A phenylalanine on one strand of N-acetylglutamate synthase from Bacteroidota was the landmark of this site, where a 94-residue minibinder lay across the target's sheet. All structures and outcomes here were computed, and none was tested experimentally.

Target (possibly one domain of the enzyme): MEPEINYHNKQFRVVFNSSAGEVDAGLVFTYRQNRHILTCSYAGGTILQGFILGKIDPANGNLDFVYQQINSAGVLSSGTCHSVPKVLPSGKLQLYESWKWTFGRSGKGTSILEEI

Starting binder: MREEERERLLRLAREFIEFIRENGNDTDERLLVHKKTGRVYLRFYDEDEDDGYPYRVYELKLSDEGLQANPDAVYSGEDVEKLLDTYEFEEVLQ

Computed backbone of the complex, before any changes:
Amino acid sequence: MEPEINYHNKQFRVVFNSSAGEVDAGLVFTYRQNRHILTCSYAGGTILQGFILGKIDPANGNLDFVYQQINSAGVLSSGTCHSVPKVLPSGKLQLYESWKWTFGRSGKGTSILEEI
Amino acid sequence: MREEERERLLRLAREFIEFIRENGNDTDERLLVHKKTGRVYLRFYDEDEDDGYPYRVYELKLSDEGLQANPDAVYSGEDVEKLLDTYEFEEVLQ
């Protein structure tokens, strides 16, 4: 029986994003978990405010979520993301992510987040 | 880079490429190793490049334990073509 991954109050920063030129500095995602529901309110860099609402697969810890945000230029955008956790030797997580824009922007990409 | 660190970096990079492929991102991704320095690069298709070479390249490195990009080593367009035309790179088979 594998331990269930706990996302509650874990903080993540971006360590890879295929969309070059995105502002990653200062952006920290503090995840909240209630049972298998994932939420996050985030802000940093050019993002004035963003939100995540998603679900956690109890079998493997995978995340599937929608996100929406407004940036400093007033652009409203949203997308979806599939996120797969990798447990590092220390017990900290990296998340391998496949994201795509669904409103306000276009395109898709991949990213890696790392627990702080 | 030490050989054992490069091997770990390549293993993590292959895992990331498998993730990309499994999630339907058809990006023609390739792993490249610079023959002299041992540095590892991820190249993939970027259809937004309009200068005739539609690829972007990121140097990959290890954080303490996991995979990350070198934020100071991102290449696109003609710079990628010139970089790769030198025969200084070995492509890592999947």

That landmark was target Phe16. The binder's first helix, which had its own Phe16, covered the neighbouring strands, while its fourth strand paired with target Val15. Below, replaced residues are always the binder's, and the residues they touch are the target's.

## Candidate 1

Asparagine went in place of Asp64, a loop residue without steady contacts, and glutamine in place of Ala69, which paired backbones with Val15 and touched target Phe16. Predicted binding went up, making this the best design so far. Gln69 kept both contacts and hydrogen-bonded to the Asn17 backbone. That extra reach may have helped, though Asn64, still out of contact, changed too.

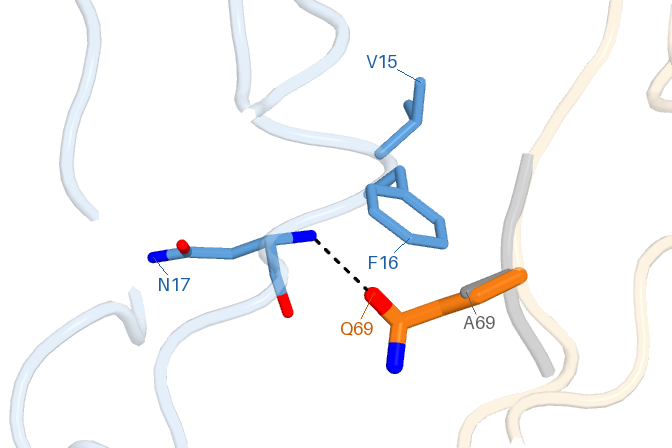
Glutamine in place of Ala69 near Val15, Phe16 and Asn17, with the old side chain gray, the new orange and target residues blue. Throughout, dashed lines are the polar contacts of just the one model drawn; the text counts only contacts that most of the models share.

## Candidate 2

The helix received leucine in place of Phe16, which lay against target Phe16, Tyr96, Thr110 and Ile112, and arginine in place of Phe19, which covered Val84, Tyr96, Glu97 and Ser98. Predicted affinity, relative to the best design so far, decreased sharply. No reliable binding arrangement emerged, plausibly because two rings left a largely nonpolar surface and a charge arrived.

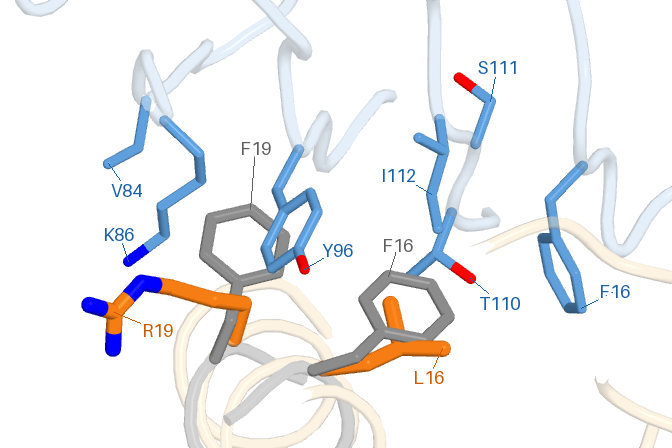
Leucine and arginine in place of Phe16 and Phe19, overlaid on the earlier pose near target Phe16, Val84 and Tyr96.

## Candidate 3

This tried aspartate in place of Asn23 (touching Ser98), glycine in place of Tyr58 (against target Phe16 and Ser18), and tyrosine in place of Glu65 (along Leu88, Pro89 and Ser90). In a word, the prediction was neutral. Gly58 lost contact and Tyr65 kept only Pro89. Perhaps new hydrogen bonds compensated, from Asp23 to Ser98 and from binder Arg56 to the Ser18 backbone.

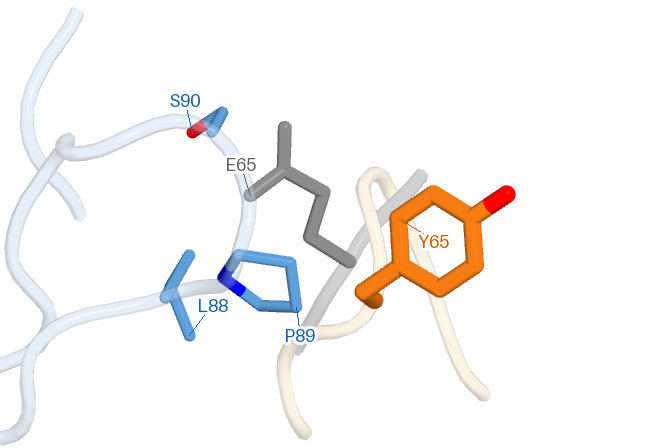
Tyrosine in place of Glu65, beside Leu88, Pro89 and Ser90.

## Candidate 4

Lysine went in place of Phe19, over Val84 and Tyr96, and isoleucine in place of Leu67, a strand residue that touched Ile112 and hydrogen-bonded through its backbone to Gln94. Modelled binding went far down, and the complex became uncertain. A flexible, charged chain was probably a poor substitute for the ring, though isoleucine's different branching could also have mattered.

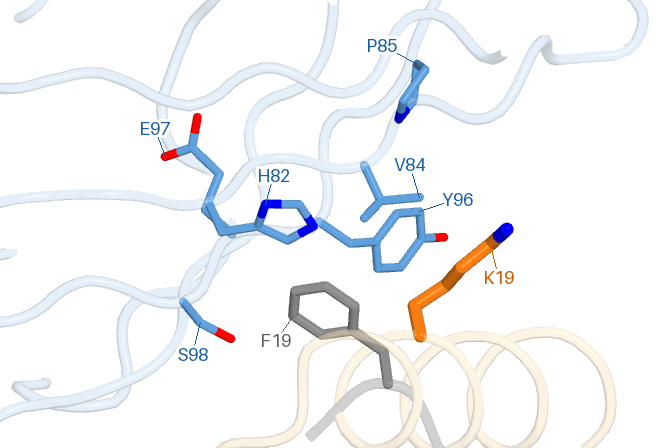
Lysine in place of Phe19, near Val84, Tyr96 and Ser98.

## Candidate 5

The replacements were tyrosine in place of Arg8 (against Pro89), methionine in place of Phe19 (spanning Val84 to Ser98), and threonine in place of Ile20 (on Thr110). Expected affinity decreased steeply. Met19 no longer reached Ser98, Tyr8 only grazed Pro89, and Thr20 stayed on Thr110. A greasy side chain at 19 may not be enough without the ring's flat shape.

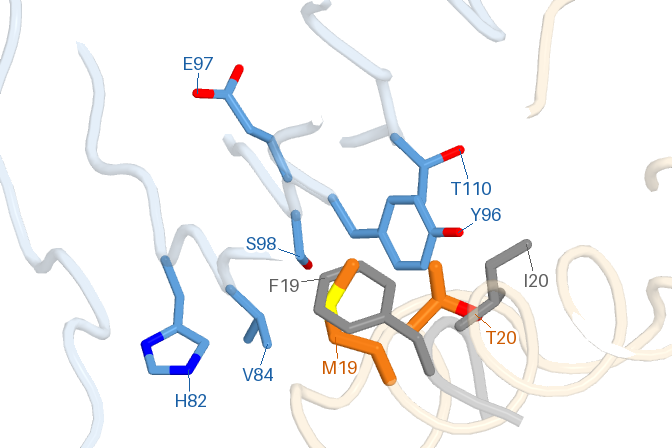
Methionine and threonine in place of Phe19 and Ile20, near Val84, Tyr96 and Thr110.

## Candidate 6

Glutamine went in place of Gly24, whose loop backbone bonded to Lys108, and alanine in place of Ala69's former neighbour Gln68, which rested on Val15. I'd sum up the prediction as better, and both replacements were carried forward. Gln24 hydrogen-bonded to Ser98 and the Gly109 backbone, Ala68 still touched Val15, and binder Arg56 bonded to the Ser18 backbone. An amide plausibly suited that polar edge, although neither replacement was tested alone.

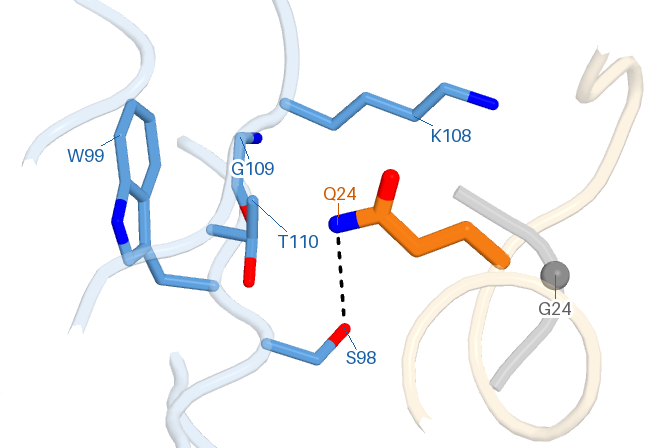
Glutamine in place of Gly24, near Ser98, Lys108 and Gly109.

## Candidate 7

This put aspartate in place of Asn25, asparagine in place of Arg56 and leucine in place of Ser63, which had hydrogen-bonded to Lys108, Ser18 and Glu114 respectively. Predicted binding stayed put. Asp25 kept the backbone bond, Asn56 hardly reached Ser18, and Leu63 settled on Val15. Binder Asn64 took over bonding to Glu114, which may have cushioned the losses.

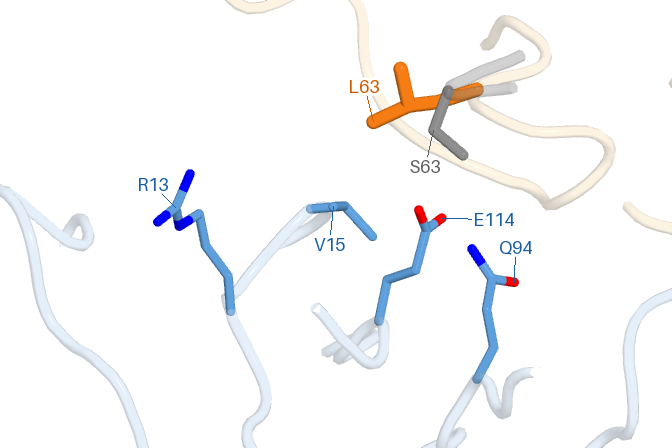
Leucine in place of Ser63, near Val15 and Glu114.

## Candidate 8

Glutamine went in place of Ile20 (on Thr110), tyrosine in place of Leu42 (on target Phe16), and tryptophan in place of Leu67 (on Ile112). Computed affinity decreased greatly, with no dependable placement of the binder. Two bulkier rings could have crowded the nonpolar centre, and glutamine added polarity beside it.

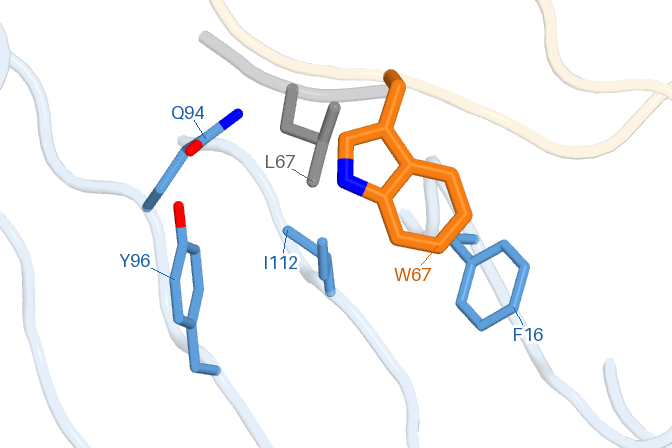
Tryptophan in place of Leu67, near target Phe16, Gln94, Tyr96 and Ile112.

## Candidate 9

This tried tyrosine in place of Phe19 (over Val84 and Tyr96), glutamine in place of Tyr58 (against target Phe16 and Ser18), and tryptophan in place of Gln69 (along Val15 to Asn17). The predicted verdict was much worse. Tyr19 kept its packing and added hydrogen bonds to the backbones of His82, Tyr96 and Ser98, while Trp69 kept the strand pairing. Gln58 only brushed target Phe16, one possible cause, although a candidate with glycine there had held level.

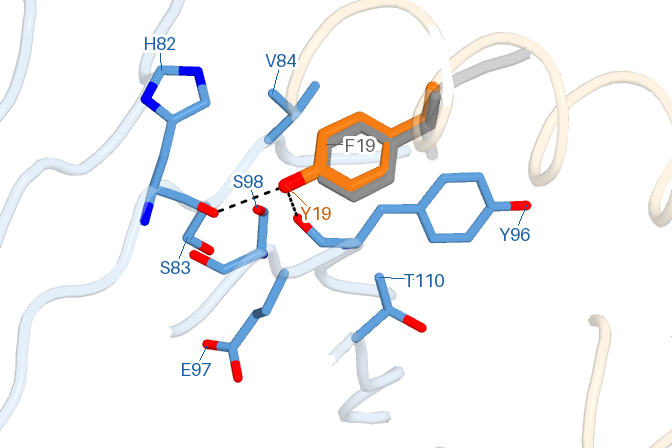
Tyrosine in place of Phe19, near His82, Val84, Tyr96 and Ser98.

## Candidate 10

Valine went in place of Phe19, which reached from Val84 to Ser98, and phenylalanine in place of Gln69, which bonded to Val15 and Asn17. Binding was predicted to fall a long way. Val19 touched only Val84 and Tyr96, Phe69 lost both bonds, and binder Leu42 and Leu60 left target Phe16. Both the helix and the strand seem to have loosened.

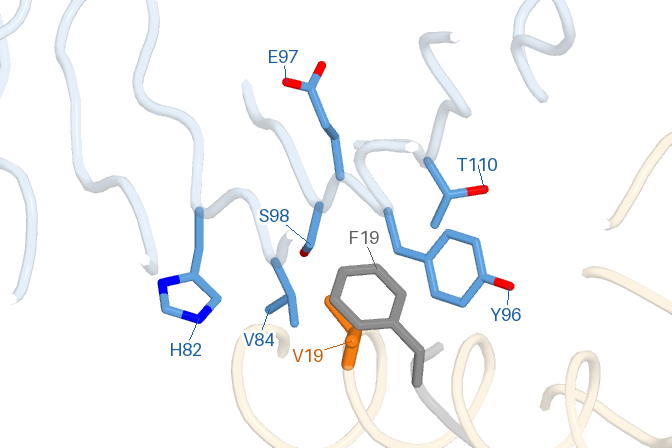
Valine in place of Phe19, near Val84, Tyr96 and Ser98.

## Candidate 11

Tyrosine went in place of Phe19, on the Val84 patch, now with phenylalanine in place of Leu67, which met Gln94 and Ile112. Modelled affinity decreased markedly. Tyr19 again added hydrogen bonds, while Phe67 kept Ile112 but lost the backbone bond to Gln94. That loss, or the cost of burying a hydroxyl, may have outweighed the gains.

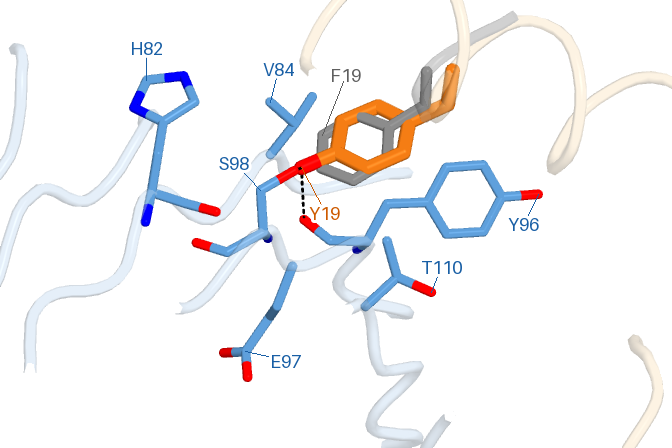
Tyrosine in place of Phe19, beside His82, Tyr96, Glu97 and Ser98.

## Candidate 12

This used tryptophan in place of Asn25, whose backbone bonded to Lys108, and tyrosine in place of Leu67, next to Gln94 and Ile112. Summed up, the prediction was far worse, and the binder's position was unresolved. With Phe19 untouched, this hinted that position 67 needed leucine's shape, though Trp25 could share the blame.

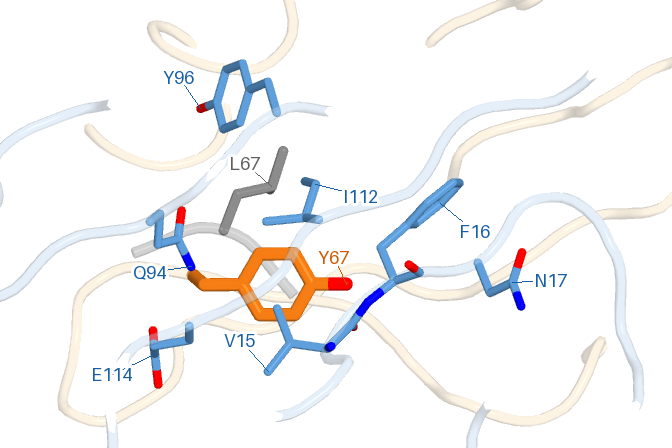
Tyrosine in place of Leu67, overlaid on the earlier pose near Gln94, Tyr96 and Ile112.

## Candidate 13

Lysine went in place of Leu12, which just grazed Tyr96, and glutamine in place of Phe19, spread across Val84, Tyr96, Glu97 and Ser98. Expected binding went down heavily. Lys12 made no lasting contact, Gln19 kept only Val84, and binder Asn23 and Gln24 lost their bonds to Ser98. Losing the ring probably unsettled the nearby polar contacts too.

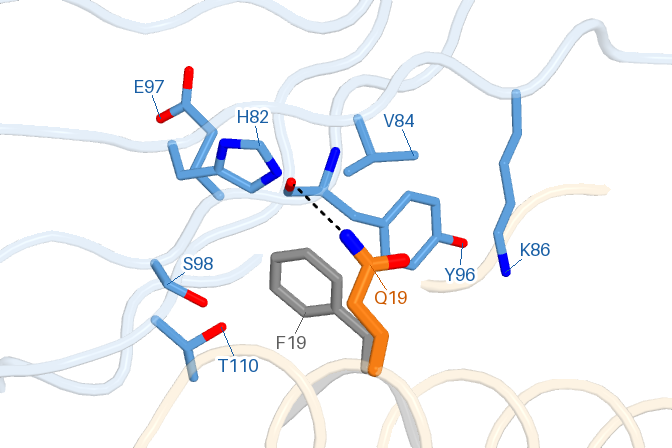
Glutamine in place of Phe19, near Val84, Tyr96 and Ser98.

## Candidate 14

Isoleucine went in place of Leu10 and asparagine in place of His34, neither in steady contact, with histidine in place of Tyr58, which packed against target Phe16 and Ser18 and bonded to the latter's backbone. Predicted affinity increased, and this became the best design so far. His58 kept the packing without the bond, and the other two stayed out of contact. Nothing in the contacts explained the gain.

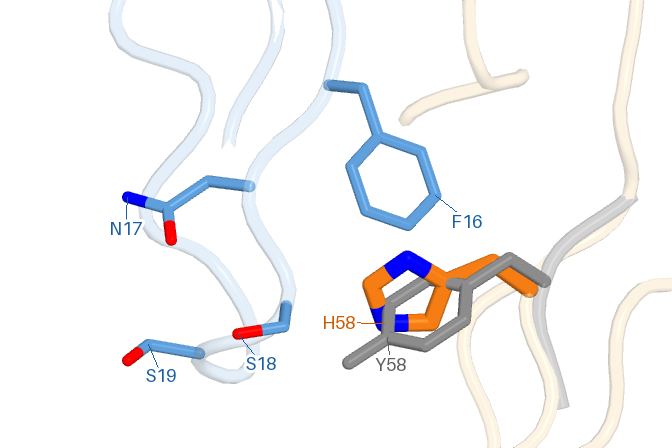
Histidine in place of Tyr58, beside target Phe16 and Ser18.

## Candidate 15

This tried serine in place of Gln24, which touched Lys108 and bonded to Ser98 and Gly109, and leucine in place of Phe44, on Ser18. My word for the prediction would be neutral. Ser24 scarcely reached Ser98, while Leu44 shifted onto target Phe16. Either the new packing compensated or glutamine's bonds mattered little.

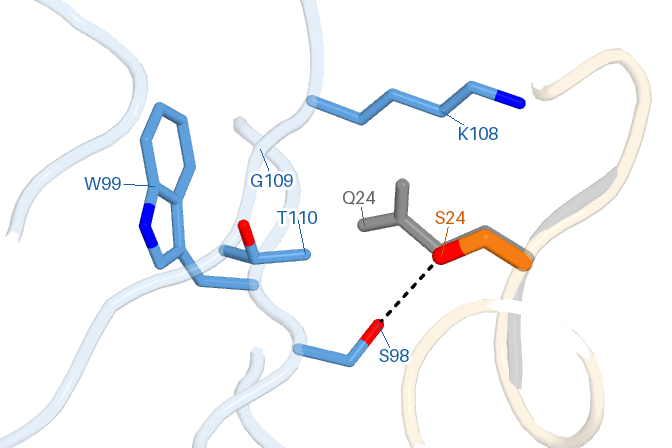
Serine in place of Gln24, near Ser98, Lys108 and Gly109.

## Candidate 16

Methionine went in place of both Gln24, bonded to Ser98 and Gly109, and Glu65, which lay along the Leu88 to Ser90 stretch and bonded to Ser90. Computed binding held steady. Met24 rested on Lys108 and Gly109, and Met65 on Pro89 alone. Those peripheral hydrogen bonds appeared dispensable, perhaps because water competes well for exposed groups.

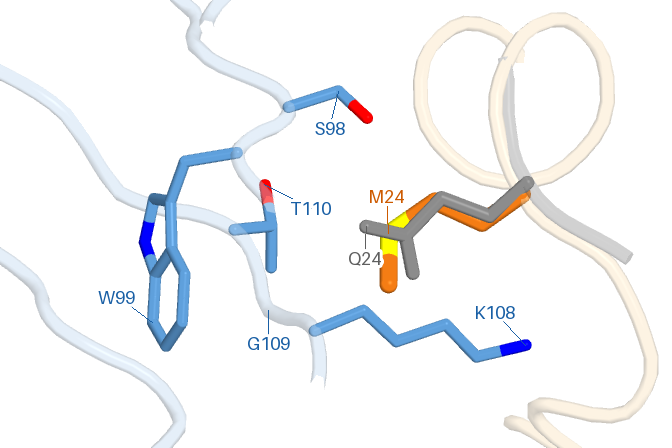
Methionine in place of Gln24, near Ser98, Lys108 and Gly109.

## Candidate 17

Tryptophan went in place of Gln24, at Ser98, Lys108 and Gly109, and leucine in place of His58, against target Phe16 and Ser18. Predicted affinity decreased. Trp24 spread onto Trp99 and Lys100 but lost the bond to Ser98, and Leu58 lost Ser18. Serine and methionine at 24 had also lacked that bond, so tryptophan's bulk or the change at 58 seemed likelier causes.

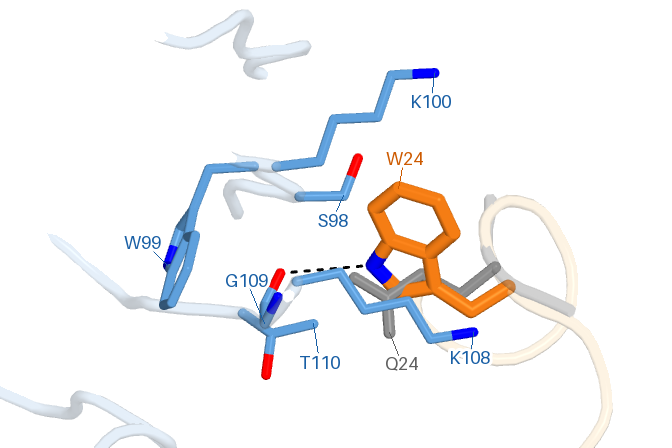
Tryptophan in place of Gln24, near Ser98, Trp99, Lys100 and Lys108.

## Candidate 18

This put glutamine in place of Gly66 (skimming Leu88, Gln94 and Glu114), glycine in place of Leu67 (at Gln94 and Ile112), and tyrosine in place of Val74 (no steady contact). The prediction, in short, was much worse, with no trustworthy complex. Removing leucine's side chain likely left a gap over Ile112, and losing Gly66 may have strained the loop.

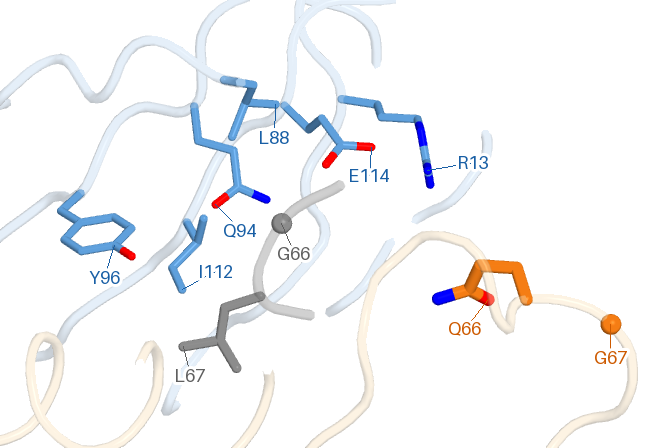
Glutamine and glycine in place of Gly66 and Leu67, overlaid on the earlier pose near Leu88, Gln94 and Ile112.

## What the target wants

The best design overall was candidate 14, which included the replacements from candidates 1 and 6. Its modelled interface was confident, and it was predicted to bind far better than the start.

Final binder: MREEERERLIRLAREFIEFIRENQNDTDERLLVNKKTGRVYLRFYDEDEDDGYPYRVHELKLSNEGLAQNPDAVYSGEDVEKLLDTYEFEEVLQ

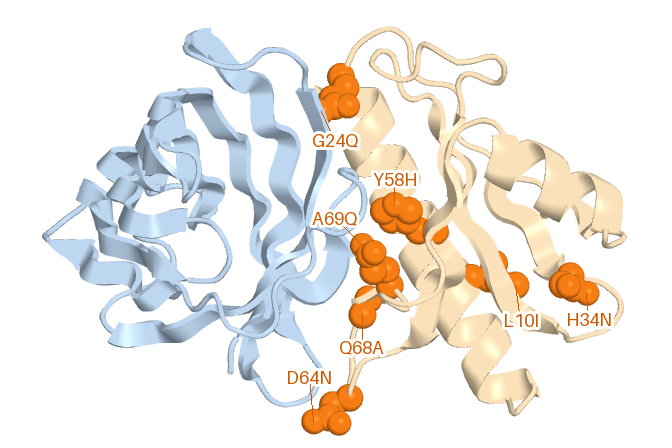
The final complex, with the target pale blue, the binder pale orange and side chains that differ from the start as orange spheres.

The predictions favored a closely fitted nonpolar centre: binder Phe19 over Val84 and Tyr96, Leu67 against Ile112, and binder Phe16, Leu42 and Leu60 around target Phe16. Every candidate that replaced Phe19 or Leu67 fared far worse, even with similar side chains, although each carried other changes.

Around that centre, they favored backbone bonds from position 67 to Gln94 and from 69 to Val15, with glutamine at 69 reaching Asn17 and a modest ring such as histidine at 58. The rim looked more forgiving: glutamine, serine or methionine served at 24, and glutamate, tyrosine or methionine at 65. They argued against charge, added polarity or a smaller side chain at 19, against anything but leucine among the residues tried at 67, and against chasing extra contacts at the expense of that central fit.